Mutating an antibody Fv against a GYD domain protein

The target is a GYD domain-containing protein from Candidatus Pelagibacterales.

Target sequence: MAKFFLMGNFTEKAFAGFLKDPGSDRSEVARKCSESVGAEMKSYTYLRGPYDFIVETHGTFEQMAAIKMATEGSGALKNIAICEETPMNEIANHATKVSSGYKAPGQ

Starting Fv, numbered sequentially along each chain: VH: EVTLKESGPALVKPTQTLTLTCTFSGFSSSTDPFNVGWIRQPPGKALEWLANIYELDFKYYNPSLKNRLTISKDTSKNQVVLTMTNMDPVDTATYYCARIKGNYFAVWGQGTMVTVSS VL: DIQMTQSPSSLSASVGDRVTITCLASEDISDYLAWYQQKPGKAPKLLIYAASSLHSGVPSRFSGSGSGTDYTLTISSLQPEDFATYYCQQSGDPSRTFGGGTKVEIK

Computed backbone of the complex, before any changes:
Amino acid sequence: MAKFFLMGNFTEKAFAGFLKDPGSDRSEVARKCSESVGAEMKSYTYLRGPYDFIVETHGTFEQMAAIKMATEGSGALKNIAICEETPMNEIANHATKVSSGYKAPGQ
Amino acid sequence: EVTLKESGPALVKPTQTLTLTCTFSGFSSSTDPFNVGWIRQPPGKALEWLANIYELDFKYYNPSLKNRLTISKDTSKNQVVLTMTNMDPVDTATYYCARIKGNYFAVWGQGTMVTVSS
Amino acid sequence: DIQMTQSPSSLSASVGDRVTITCLASEDISDYLAWYQQKPGKAPKLLIYAASSLHSGVPSRFSGSGSGTDYTLTISSLQPEDFATYYCQQSGDPSRTFGGGTKVEIK
Repeated sequence: MAKFFLMGNFTEKAFAGFLKDPGSDRSEVARKCSESVGAEMKSYTYLRGPYDFIVETHGTFEQMAAIKMATEGSGALKNIAICEETPMNEIANHATKVSSGYKAPGQ
Repeated sequence: EVTLKESGPALVKPTQTLTLTCTFSGFSSSTDPFNVGWIRQPPGKALEWLANIYELDFKYYNPSLKNRLTISKDTSKNQVVLTMTNMDPVDTATYYCARIKGNYFAVWGQGTMVTVSS
Repeated sequence: DIQMTQSPSSLSASVGDRVTITCLASEDISDYLAWYQQKPGKAPKLLIYAASSLHSGVPSRFSGSGSGTDYTLTISSLQPEDFATYYCQQSGDPSRTFGGGTKVEIK
């Protein structure tokens, strides 16, 4: 399972829901949604800034895409960004091969 | 408290299709999705995972068996159905269904023995 | 697919002994590991999830440890009712691979 961070915004519909029920806990909804596709939610945080929430979820990209499609399609969420944890040091090793004309070991 | 029970034929002939049903009862669906897996165990051998089905109809199969397996659910009957085609004597095993909680098989049925012989 | 190598395949121990069982994953499974107990003629029972979390109703003499690729189940003081076969199961990918099992016999 890969580590993903899903960030997004509440729509007008979702904010109206919060105004009707200020005690609403969206983290439980997010957990159920993740489990319904076989993913595992690790954390849910409301944010101040360009995104309204960030969710750490472990799974596959297909599972993250399904969560995005279902929640945006429901009209509750928008602008969901699917961000995968990146293995920066391994990527850097590949980049040195591209930039330097790398020779195989044992030359 | 959830209980699961497997049902299906005890004896299947080679090349036939096996259909197994997992029926669950006592399910409280208020907060948690209902997710089910199938696992088998040949006599005296290790557990082997077969397939999972999740509430939003996501399905995953054991890669070595995926061409022979189909998993589906009928929520109106509280049932999950596993179909396995082209049965062979090596498929003789006890077949279990289990409720998935998170990423683990938290509650198991008692199992059903399926013998494949001519 | 993630391969699971479980050892030993069998062991004999006396009541009161400390028993350890190991599972090695072919790649990092990030604590996505469960341990099951299976008594003869019975369905498996969940003991440990998330590598170290004890499932409800499981005696405290059972514990799980490890990280990355190396995981261990420990029985701190073996009891007569612990005669069983123990399995690990990875959930680091969708394929849910089981270890080969460890049969624990009590002398």

All structures and binding outcomes here are computed predictions, not measurements.

1. Heavy D32->N removes a charge that forms a salt bridge with target R31 but also lies near the like-charged target E35. The mutation is worth noting because it is predicted to impair binding. No reliable pose emerges, though the salt bridge plausibly gives more than the repulsion costs.

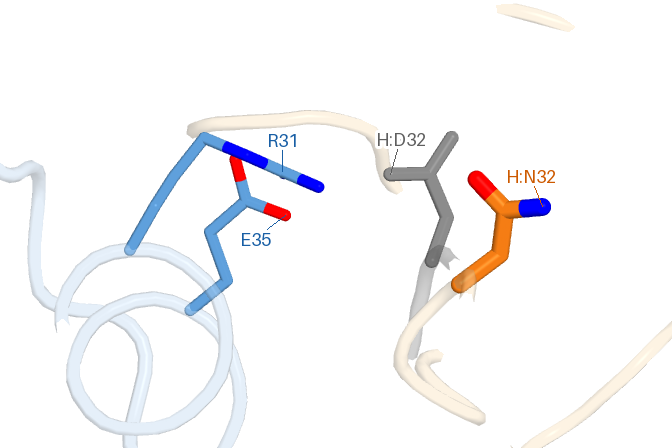
Heavy D32->N beside target R31 and E35, with the old side chain gray, the new one orange and target residues blue. Here and below, any dashes link polar atoms that lie close in one sampled model; only those that persist from model to model count as bonds in the text.

2. Heavy L56->V/heavy Y60->D/light P94->M changes a leucine lying against target S36 and V37, a tyrosine hydrogen-bonded to target Q63 and a proline grazing target T60. With these introduced, predicted affinity falls. The model cannot place this variant with confidence, and the three effects cannot be separated.

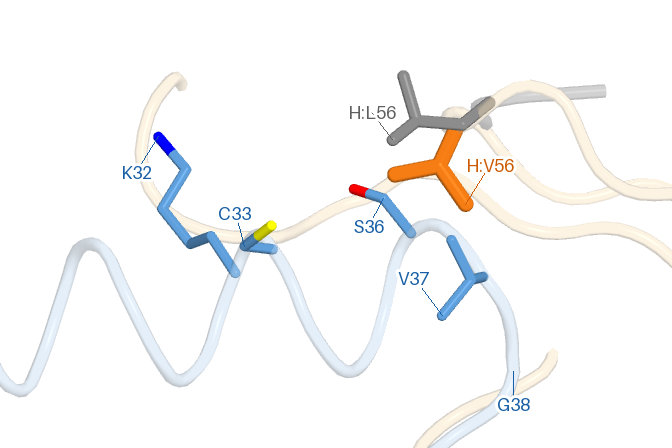
Heavy L56->V, overlaid on the baseline pose near target S36 and V37.

3. Heavy P33->L/heavy N103->T replaces a proline resting on target K32, E35 and S36, and an asparagine that touches target M1 and hydrogen-bonds to target E40. From what the model says, the pair likely enhances binding, and it becomes the baseline. Heavy L33 keeps the same partners, heavy T103 simply packs against target E40, and heavy T31 loses its backbone hydrogen bond to target K32. Leucine may cover the helix better, but neither mutation is tested alone.

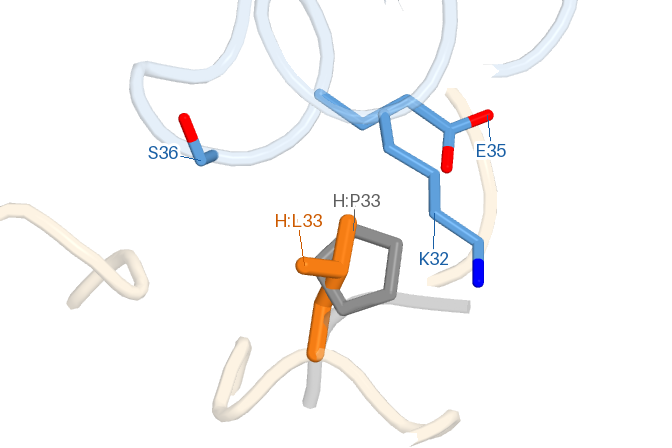
Heavy P33->L with target K32, E35 and S36.

4. Heavy S30->G/heavy N35->D/heavy G102->F alters a serine brushing target K32, an asparagine hydrogen-bonded to the backbone of target E35 and a glycine just reaching that glutamate. Against the baseline, this set is predicted to underperform badly. Its pose is uncertain, but aspartate would put a negative charge near target E35 in place of a hydrogen-bond donor.

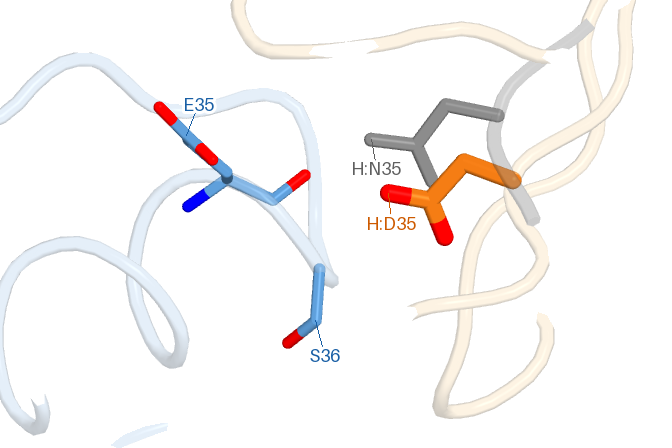
Heavy N35->D with target E35 and S36.

5. Heavy L33->N/heavy Y54->W/heavy T103->F changes the leucine on the target helix, a tyrosine against target V37 and G38, and the threonine against target E40. The binder ends up with much weaker predicted binding and no dependable placement. Lost nonpolar packing or crowding by the larger rings could be responsible.

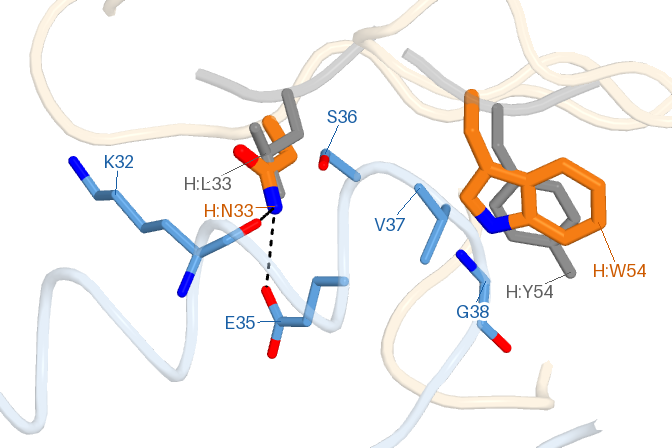
Heavy Y54->W/heavy L33->N with target K32 and E35 through G38.

6. Light S30->D/light S53->T/light R96->W changes three residues with no lasting target contact. The set is worth a look because it improves predicted binding, and it is carried forward. Light D30 grazes target H58, while light T53 and W96 still lack stable contacts. Heavy T31 regains its backbone bond to target K32, and light Y32 adds packing against target E40. The benefit may be indirect, as the mutated residues' contacts hardly explain it.

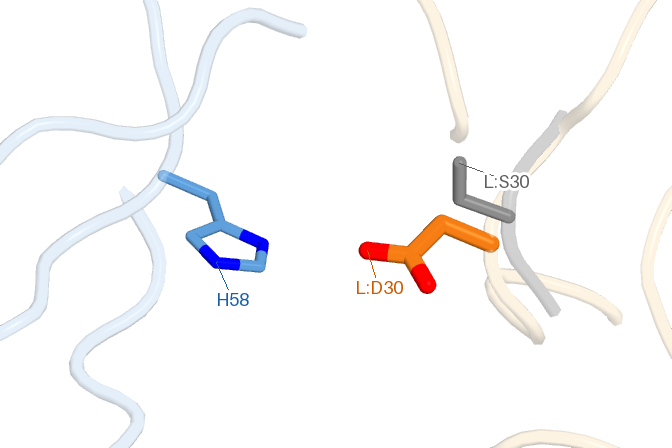
Light S30->D with target H58.

7. Heavy S30->F/heavy T31->L/heavy F58->Y replaces two residues at target K32 and a phenylalanine nestled among target V37, E62, Q63 and A66. With these introduced, predicted affinity falls sharply. No clear pose forms. The added hydroxyl may suit that patch poorly, or CDR-H1 may not accommodate the extra bulk.

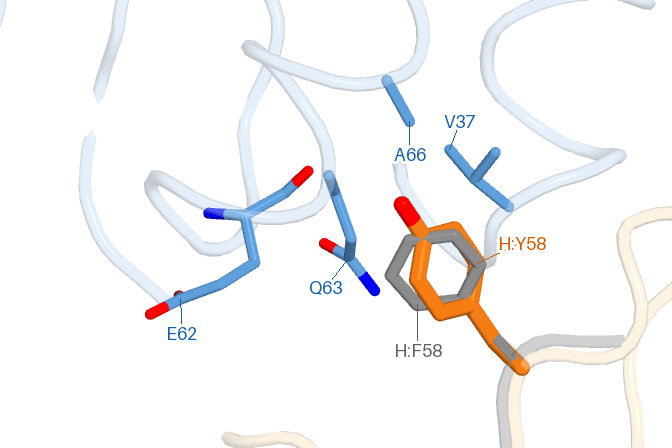
Heavy F58->Y, overlaid on the baseline pose near target V37, E62, Q63 and A66.

8. Heavy T31->E/heavy L56->Y/light G92->I alters residues making backbone hydrogen bonds to target K32, S36 and M1, respectively. According to the model, this likely diminishes binding greatly. The geometry is unresolved, but larger side chains could prevent the close approach that backbone bonds require.

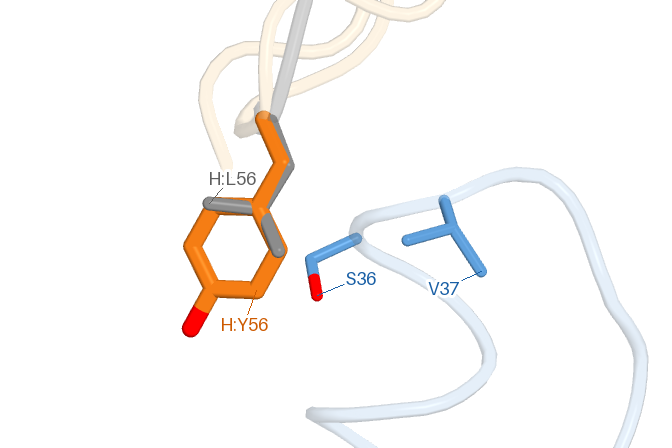
Heavy L56->Y with target S36 and V37.

9. Heavy S30->Q/heavy L33->R changes the serine skimming target K32 and the leucine over target K32, E35 and S36. The pair is predicted to fall far short of the baseline, without a convincing pose. Arginine may be unwelcome so near the positive target R31 and K32.

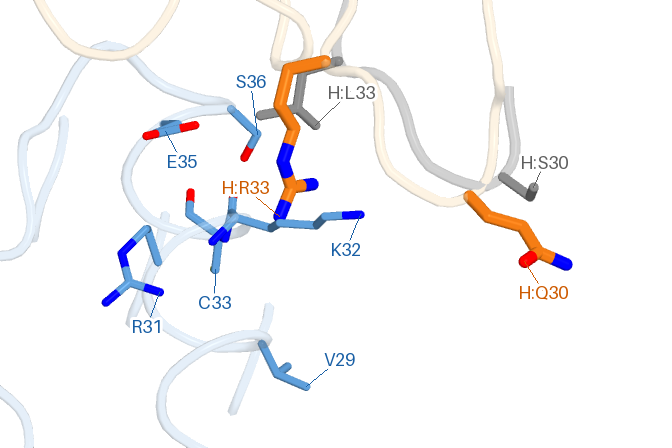
Heavy L33->R/heavy S30->Q, overlaid on the baseline pose near target R31, K32, E35 and S36.

10. Heavy N35->S/light D30->T/light Y32->T replaces the asparagine bonded to target E35, the aspartate grazing target H58, and a tyrosine that covers target M1, E40 and H58 and hydrogen-bonds to the histidine. The binder ends up binding far worse in the prediction. Only faint contacts remain at these positions: heavy S35 with target E35, light T30 with target K42 and H58, and light T32 with target E40 and K42. Heavy T31 also loses its bond to target K32. The shorter side chains at heavy 35 and light 32 probably cannot span the gap.

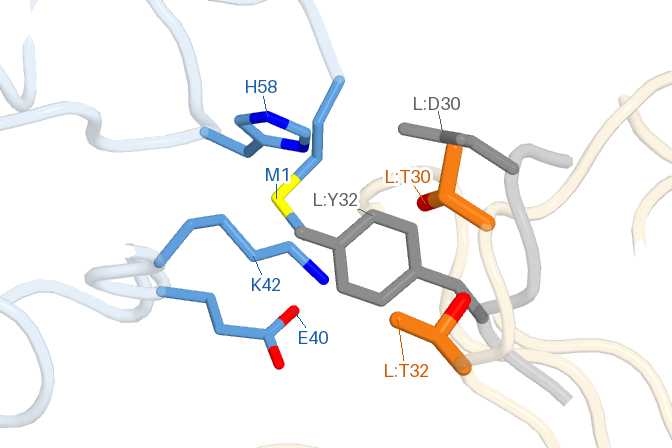
Light Y32->T/light D30->T with target M1, E40, K42 and H58.

11. Heavy N35->H changes only the asparagine bonded to the backbone of target E35. It deserves attention because it severely impairs predicted binding by itself. There is no trustworthy pose, but the ring probably cannot reproduce the smaller amide's hydrogen-bond geometry.

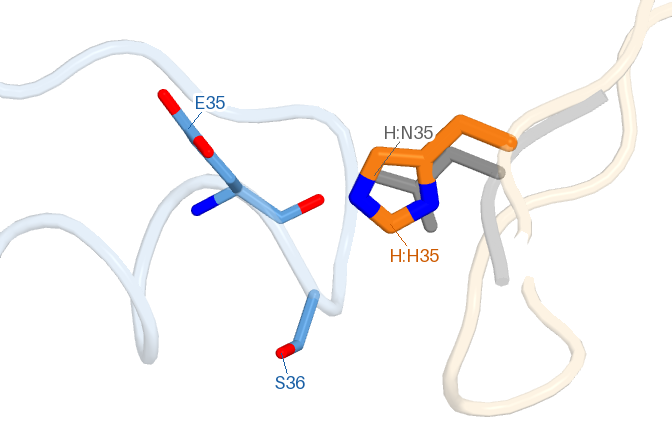
Heavy N35->H with target E35 and S36.

12. Heavy L56->M replaces the leucine that lies against target S36 and V37 and pairs backbone to backbone with that serine. With methionine introduced, predicted affinity rises, and this variant becomes the baseline. The residue's contacts are unchanged and do not explain the gain, though a flexible, unbranched chain may fit the helix end more comfortably.

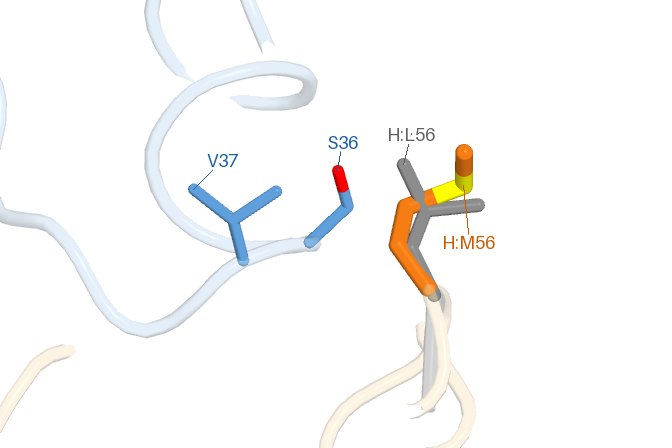
Heavy L56->M with target S36 and V37.

13. Heavy T31->V/heavy F58->S/light G92->S changes a threonine now only brushing target K32, the phenylalanine against target V37, E62, Q63 and A66, and the glycine bonded to target M1. The model suggests that binding is likely much diminished, and it settles on no pose. Losing the ring's broad packing is one plausible cause.

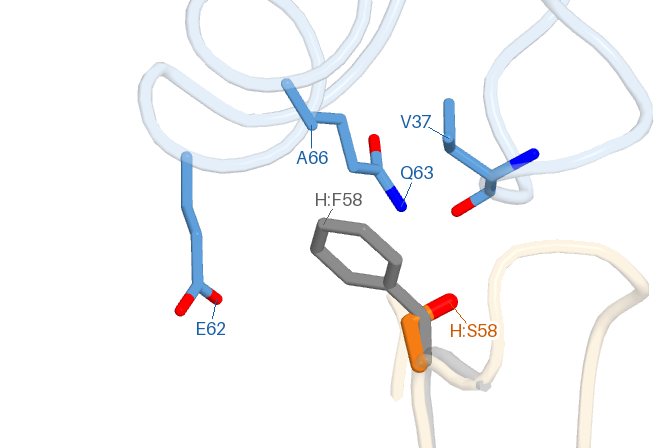
Heavy F58->S, overlaid on the baseline pose near target V37, E62, Q63 and A66.

14. Heavy E55->D/heavy M56->Q alters two residues that each touch target S36 and share a backbone hydrogen bond with it, the methionine also reaching target V37. The set underperforms the baseline by a wide predicted margin, and its placement is unreliable. Glutamine may be too polar for the valine, or aspartate may reshape the loop.

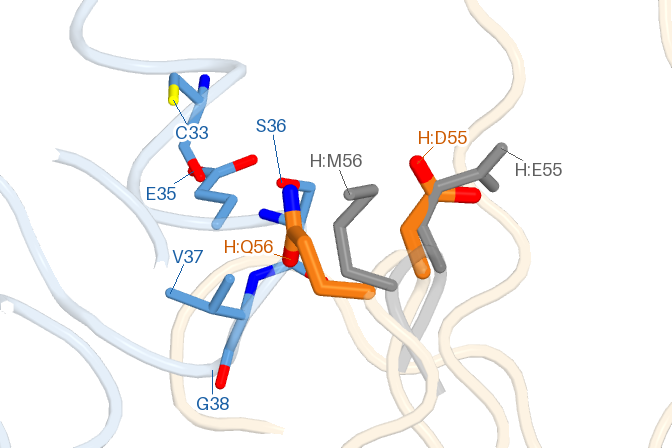
Heavy M56->Q/heavy E55->D, overlaid on the baseline pose near target E35 through G38.

15. Light S91->R enlarges a residue in slight contact with target M1. Here the binder ends up with weaker predicted binding. Arginine does gain a hydrogen bond to the backbone of target G38, but accommodating a large charged group may cost more than the bond returns.

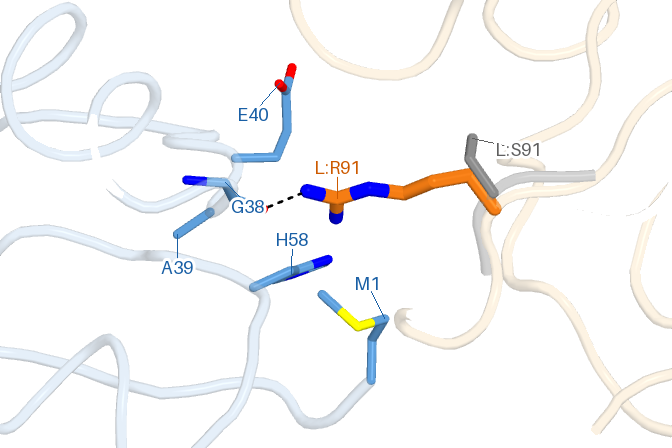
Light S91->R with target M1, G38, A39, E40 and H58.

16. Heavy N35->R/light D30->H/light G92->M changes the asparagine bonded to target E35, the aspartate near target H58 and the glycine paired with target M1. The set is notable for a steep drop in predicted binding. No credible pose results, perhaps because long side chains crowd two closely fitted positions.

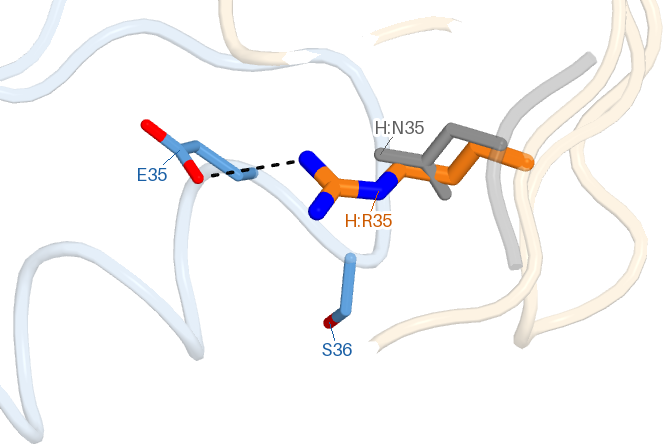
Heavy N35->R with target E35 and S36.

17. Heavy G102->P replaces a CDR-H3 glycine that skims target E35 and E40. With proline introduced, predicted affinity holds about steady, and the baseline stays. Proline packs against both glutamates, light P94 settles against target T60, and light Y32 trades packing for a hydrogen bond with target E40. These extra contacts bring no evident net benefit.

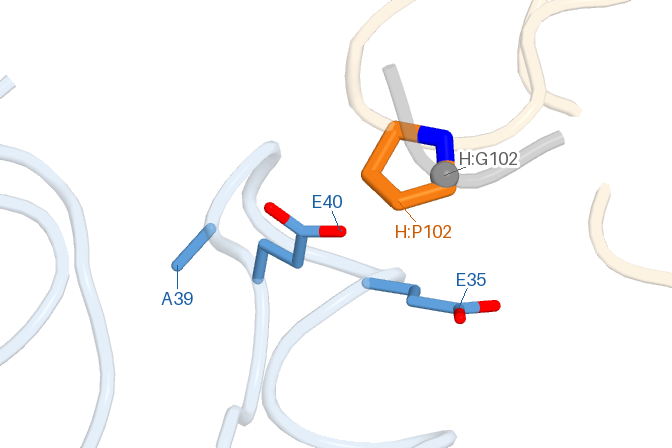
Heavy G102->P with target E35, A39 and E40.

The best design overall is variant 12, carrying heavy P33->L/heavy L56->M/heavy N103->T and light S30->D/light S53->T/light R96->W. It is predicted to bind far better than the starting Fv, with moderate confidence in the modelled interface.

Final sequence: VH: EVTLKESGPALVKPTQTLTLTCTFSGFSSSTDLFNVGWIRQPPGKALEWLANIYEMDFKYYNPSLKNRLTISKDTSKNQVVLTMTNMDPVDTATYYCARIKGTYFAVWGQGTMVTVSS VL: DIQMTQSPSSLSASVGDRVTITCLASEDIDDYLAWYQQKPGKAPKLLIYAASTLHSGVPSRFSGSGSGTDYTLTISSLQPEDFATYYCQQSGDPSWTFGGGTKVEIK

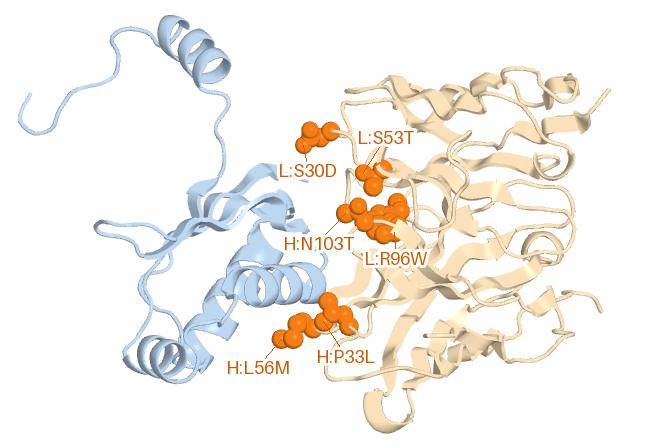
The final complex, with the target pale blue, the binder pale orange and side chains that differ from the start as orange spheres.

The predictions favor a heavy chain that grips target R31 through G38, the end of a helix. They prefer an acidic heavy D32, which pairs with target R31 in the starting design, and a compact amide at heavy N35 for the backbone of target E35. Nonpolar heavy L33 and M56 and aromatic heavy Y54 cover this stretch, while the backbones of heavy E55 and M56 bond to target S36. Heavy F58 extends the packing toward target A66, heavy Y60 hydrogen-bonds to target Q63, and a small heavy T103 meets target E40.

On the light chain, they favor aromatic Y32 against target M1, E40 and H58, and glycine at light 92 for backbone pairing with target M1. Of the retained mutations, only heavy L56->M shows its benefit in isolation.

The predictions argue against neutralizing heavy D32, replacing heavy N35 or placing arginine at light 91. Less certainly, since these mutations come in groups, they disfavor polar residues at heavy 33 or 56, shrinking the interface aromatics and enlarging light G92.